A nanobody against a COQ9 C-terminal domain-containing protein

The target was a COQ9 C-terminal domain-containing protein from Pseudomonadota: MIDETKAALIDALAQNAGFDGWTVKSLRMAFSALGQDPSEAELEFPGGRAEMIAAYFTLGDERMIAARRGQMAESGLTARVRAAVAERLALMDGEKEAVRRAMAWLVLPGNAPRLAKIIARMADAVWFAAGDKSADMSWYSKRAILGAVLSATLFYWLSDSSMDSEKTLAFLDRRLAGVGRIGKLKARLPRLPFPQHA

The starting binder was this nanobody: QVQLQESGGGLVQPGGSLRLSCAASGFTVDRDIMYWVRQAPEKGLEWVSVITKYSSAAYYADSVKGRFTVSRDNAKNTLYLQMNSLKPEDAAQYYCAKMSRFSAIFEGGVRGQGTQVTVSS

The site was mostly helical. The target offered small or hydrophobic side chains at Ala8, Ala12, Phe19, Met29 and Leu34, amides at Gln15 and Asn16, and acids at Asp11, Asp20 and Glu95. Numbering is sequential along each chain, not an antibody scheme. Every structure and effect on binding here was a computed best guess, not a measurement. Each mutant changed only the binder, and was built on and compared with the best design so far, the incumbent.

The first mutant changed Arg31 to Leu, Tyr59 to Ile and Arg101 to Leu, and predicted affinity decreased sharply. It could not be placed reliably on the target. Arg31 and Arg101 had formed salt bridges with the target's Glu87 and Asp20, respectively, which leucine cannot make, so lost charge pairing may have contributed.

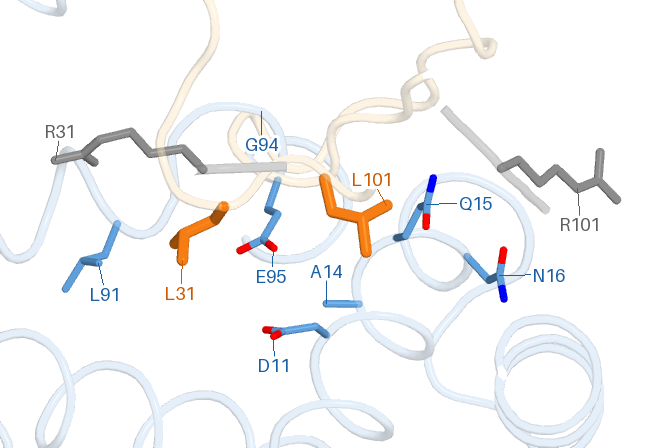
Arg101 to Leu and Arg31 to Leu, overlaid on the earlier pose, with old side chains gray, new ones orange and target residues, including Gln15, Asn16 and Glu95, blue. These views use one predicted model apiece and draw its polar contacts as dashes; only those that persist from model to model count as bonds in the text.

With Thr52 to Ala, Arg101 to Tyr and Ala104 to Lys, the predicted effect was strongly positive. Arg101 had paired with the target's Asp20, but close to the like charge of its Lys25. Tyrosine hydrogen-bonded to Asp20, stayed against target Phe19 and also reached Asn16 and Met29, plausibly giving broader packing with less repulsion. Ala52 still touched target Ala8, and Lys104 made no lasting contact. The credit could not be divided, and all three changes entered the incumbent.

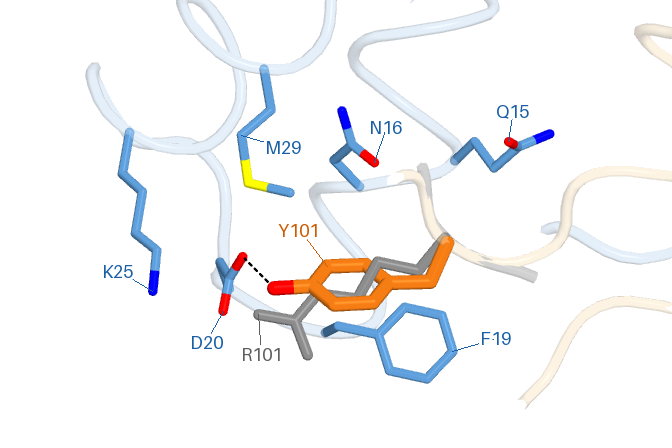
Arg101 to Tyr, with target Asn16, Phe19, Asp20, Lys25 and Met29.

Changing Ala52 to Gly, Ser55 to Thr and Tyr101 to Phe greatly decreased predicted affinity, leaving no trustworthy pose. Phenylalanine lacks the hydroxyl suited to target Asp20, and glycine lacks the methyl that had met target Ala8. Either loss could have mattered.

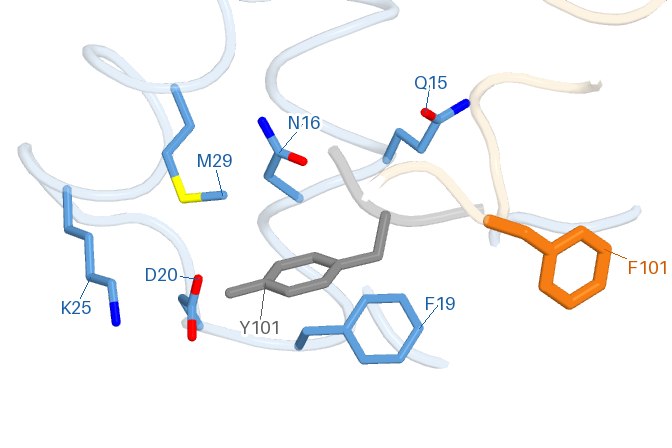
Tyr101 to Phe, overlaid on the earlier pose near target Phe19, Asp20 and Met29.

Ala57 to Arg, Met99 to Trp and Phe102 to His had a strongly negative predicted effect. Arg57 gained a hydrogen bond to target Thr5, but CDR3 loosened. Where Met99 and Phe102 had engaged the target's Gln15, Asn16, Ser32 and Ala33, their replacements only grazed Gln15 and Met29, suggesting a poorer fit.

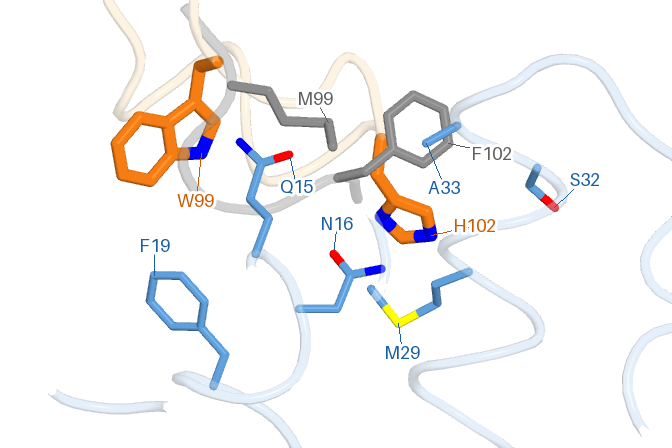
Met99 to Trp and Phe102 to His, with target Gln15, Asn16, Met29 and Ala33.

Lys53 to His came alone, and predicted affinity decreased steeply. The lysine in CDR2 had bridged the target's Asp11 and Glu95, despite target Arg63 nearby. Histidine, shorter and mostly uncharged, probably could not serve those acids, and the binder's placement became uncertain.

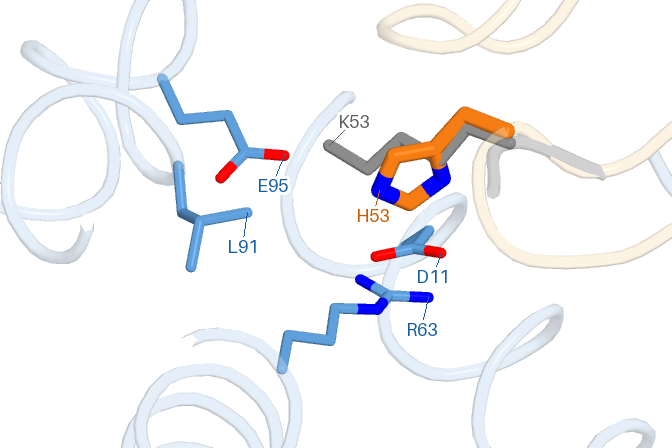
Lys53 to His, overlaid on the earlier pose near target Asp11, Arg63 and Glu95.

For Tyr35 to Trp, Ala52 to Leu and Lys53 to His, the predicted effect was strongly negative, with no dependable complex. Larger side chains might have crowded the target's Gln15 and Ala8, but His53 had already done great harm alone, so little could be learned about its companions.

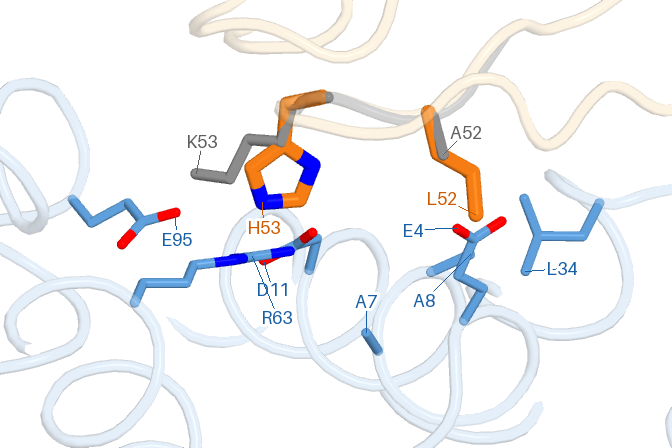
Lys53 to His and Ala52 to Leu, overlaid on the earlier pose near target Ala8, Asp11 and Glu95.

The next mutant combined Val50 to Lys, Lys53 to Ile and Phe102 to Leu, and predicted affinity decreased greatly. Its pose was unresolved. It removed a charge that had faced target acids and added one where valine had met the target's hydrophobic Leu34, both plausible mismatches.

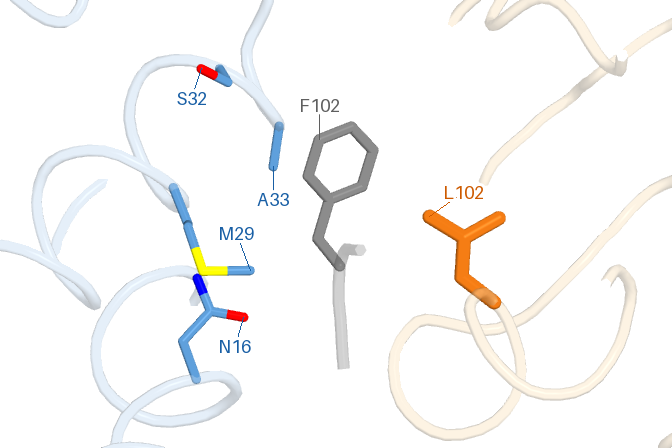
Phe102 to Leu, overlaid on the earlier pose near target Asn16, Met29, Ser32 and Ala33.

Arg31 to Phe, Ile33 to Ser and Tyr59 to Gln brought a large decrease in predicted affinity and no reliable placement. In the incumbent, Arg31 had paired with target Asp93, Ile33 had rested on target Asp11 and Ala12, and Tyr59 had covered target Ala8 and Leu34. Losing that charge and nonpolar bulk may have been the cost.

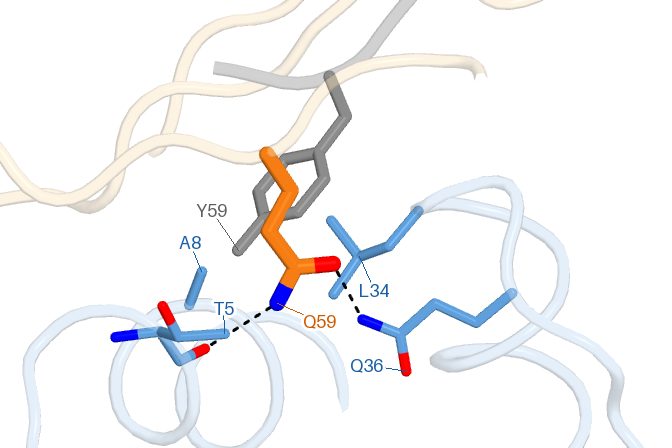
Tyr59 to Gln, with target Thr5, Ala8, Leu34 and Gln36.

After Tyr35 to Gly, Tyr54 to Gln and Ser55 to Lys, the predicted effect was strongly negative. Tyr54 had lain against the target's Arg63 and Leu91, and glutamine perhaps could not replace its broad ring. With the pose in doubt, it was unclear whether Lys55 could reach target Glu4, which serine had touched.

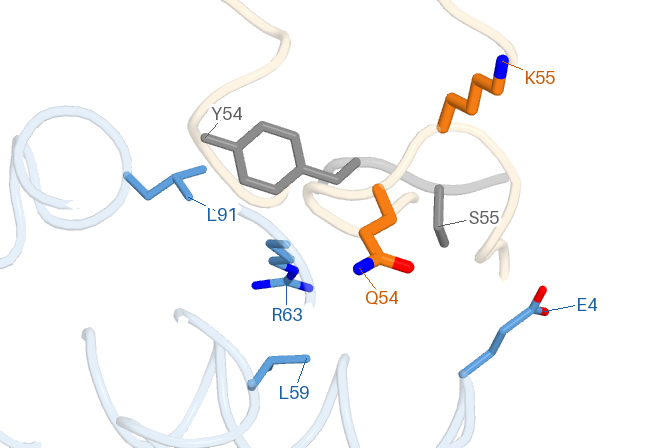
Tyr54 to Gln and Ser55 to Lys, with target Glu4, Arg63 and Leu91.

Phe106 to Ile, by itself, decreased predicted affinity. Neither side chain held a steady contact with the target, and the binder's Ser100 even gained one with target Phe19. The contacts did not explain this result.

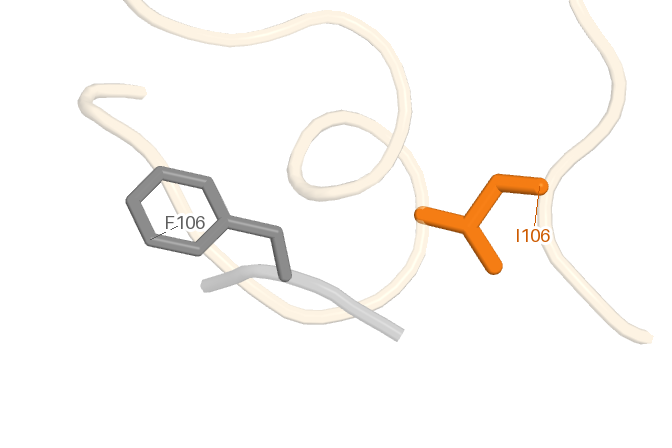
Phe106 to Ile, with the old binder overlaid on the new pose and no target residue close enough to draw.

Ser55 to Thr, Tyr101 to Phe and Phe102 to Met together decreased predicted affinity sharply, and no convincing pose emerged. Phe101 could not offer tyrosine's hydrogen bond to target Asp20, while flexible methionine may have sat less well than a ring on the target's Ser32 and Ala33.

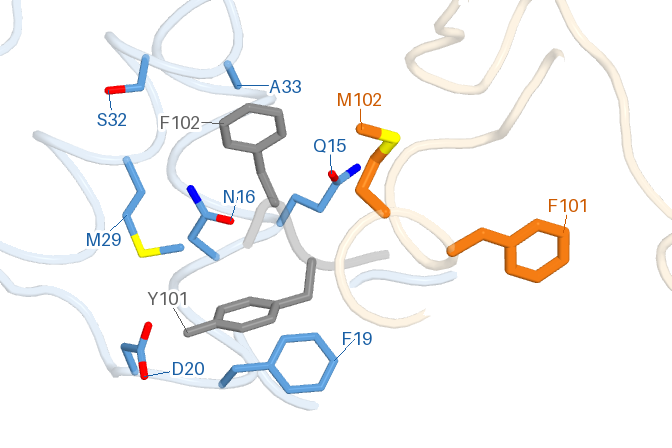
Tyr101 to Phe and Phe102 to Met, overlaid on the earlier pose near target Phe19, Asp20, Ser32 and Ala33.

The predicted effect of Ile33 to Asn, Tyr101 to Thr and Phe102 to Tyr was strongly negative. The new contacts were uncertain. Threonine was probably too short to span the target's Phe19, Asp20 and Met29, and the other changes brought polar groups toward its Ala12 and Ala33.

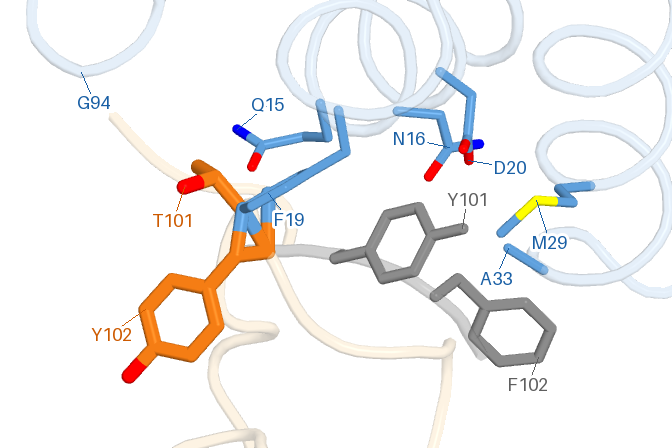
Tyr101 to Thr and Phe102 to Tyr, with target Phe19, Asp20, Met29 and Ala33.

With Arg31 to His, Ile33 to Tyr and Tyr59 to Leu, predicted affinity decreased greatly, and the binder had no well-defined position. Tyrosine may have been too bulky for isoleucine's place against target Asp11 and Ala12, though the changes facing target Asp93 and Leu34 could equally have contributed.

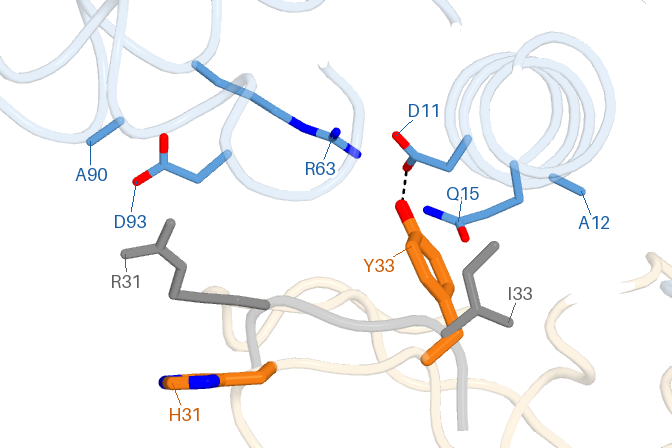
Ile33 to Tyr and Arg31 to His, with target Asp11, Ala12, Ala90 and Asp93.

Asp32 to Ser, a single change in CDR1, increased predicted affinity. Neither residue steadily touched the target. Elsewhere, the binder's Met99 reached target Ala12, while its Trp47 and Tyr59 drew away from target Leu34 and Ala8, respectively. These shifts gave no clear explanation, though removing an acid near an acidic surface might have helped. The serine joined the incumbent.

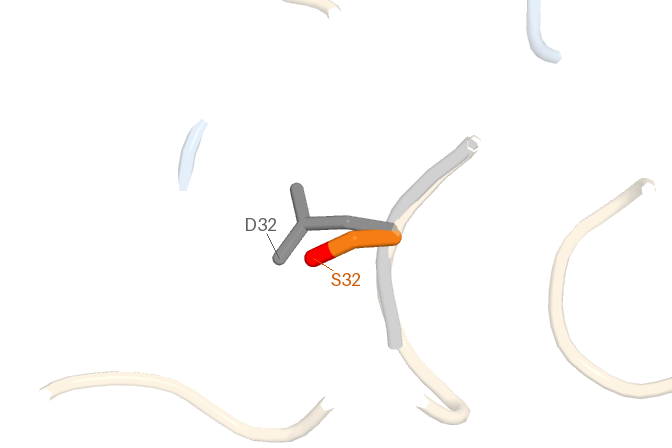
Asp32 to Ser, with no target residue close enough to draw.

Ser55 to Asn, Tyr101 to Leu and Phe102 to Leu had a negative predicted effect. Leu101 kept target Phe19 but lost Asp20 and Met29, and Asn55 let go of target Glu4. Leu102 met the target's Asn16, Met29 and Ala30 in place of its Ser32 and Ala33. The missing bond to Asp20 was one plausible cause.

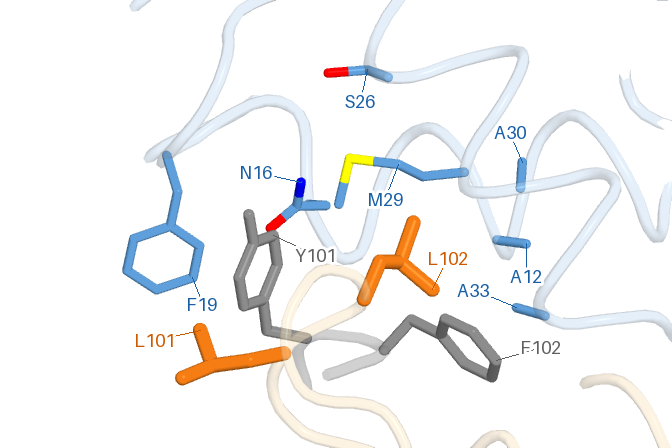
Phe102 to Leu and Tyr101 to Leu, with target Asn16, Phe19, Met29 and Ala30.

Tyr59 to Arg, alone, decreased predicted affinity by a wide margin. Arginine still touched target Leu34, hydrogen-bonded to its backbone and reached target Gln36, while the binder's Ser55 lost target Glu4. The added contacts did not pay, perhaps because an uncharged ring better suited this hydrophobic spot.

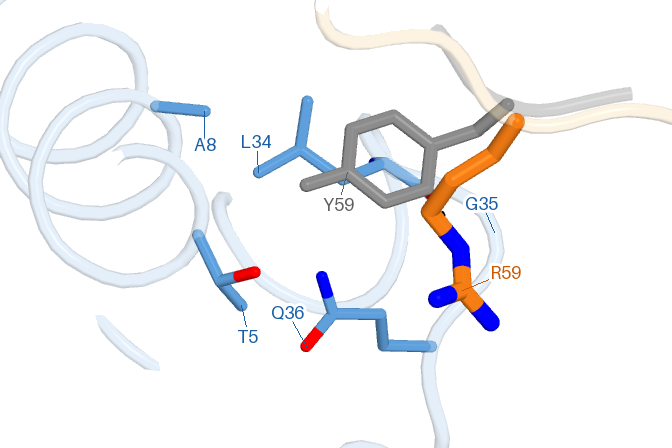
Tyr59 to Arg, with target Ala8, Leu34, Gly35 and Gln36.

For Met99 to Leu, Tyr101 to Arg and Phe102 to Leu, the predicted effect was positive. Leu99 gave up methionine's packing, but its backbone and that of Ser100 hydrogen-bonded to target Gln15. Arg101 kept target Phe19 and Met29 and turned the hydrogen bond with Asp20 into a salt bridge. Leu102 moved onto target Ala12 and Gln15, its backbone bonding to Asn16, while Lys104 reached the target's Ser32. Since Leu102 had also appeared in losing mutants, the gain probably reflected how the loop fitted as a whole. All three changes were kept.

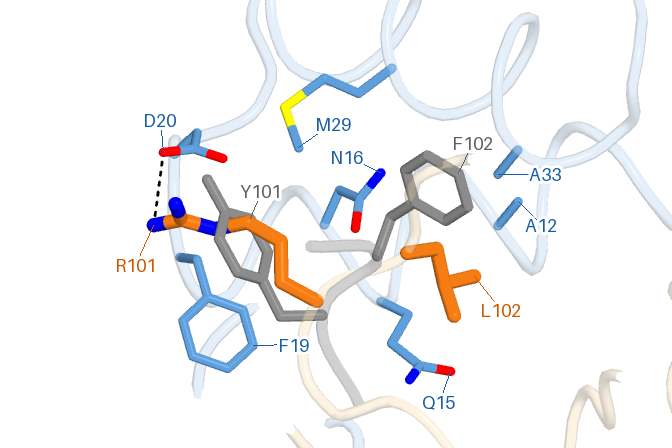
Tyr101 to Arg and Phe102 to Leu, with target Ala12, Gln15, Asn16, Phe19 and Asp20.

That mutant was the best overall, with predicted affinity far above the start. It carried Ser32, Ala52, Leu99, Leu102 and Lys104, with position 101 back at arginine: QVQLQESGGGLVQPGGSLRLSCAASGFTVDRSIMYWVRQAPEKGLEWVSVIAKYSSAAYYADSVKGRFTVSRDNAKNTLYLQMNSLKPEDAAQYYCAKLSRLSKIFEGGVRGQGTQVTVSS

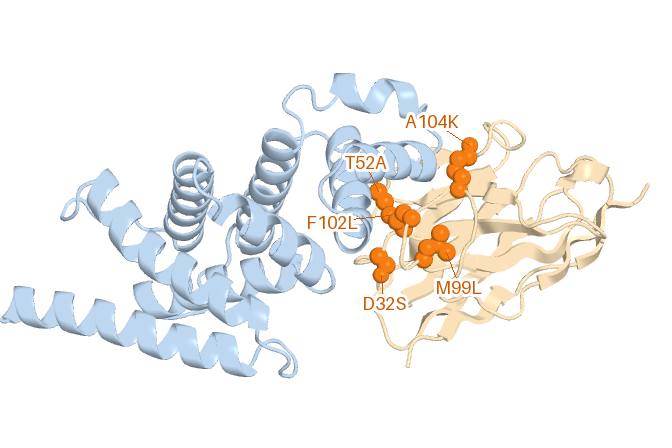
The final complex, with the target pale blue, the binder pale orange and side chains that differ from the start as orange spheres.

So what did this target want from a binder? The predictions most clearly favored lysine at 53, facing target Asp11 and Glu95, and tyrosine at 59, against target Leu34. Histidine at the former or arginine at the latter was very costly even alone. Away from direct contact, they preferred serine to aspartate at binder position 32, and phenylalanine to isoleucine at 106.

The remaining preferences rested on combined changes and were less certain. At 101, the predictions favored a long side chain, arginine or tyrosine, that could lie on target Phe19 while offering a polar tip to Asp20. They favored leucine or phenylalanine at 102, depending on its neighbors, with CDR3 backbone bonds to target Gln15 and Asn16. Around these, they favored keeping the packing of the binder's Ile33, Val50, Ala52 and Tyr54, and avoiding a charge at 50, a bulky ring at 99, or anything at 101 unable to engage the target's Asp20.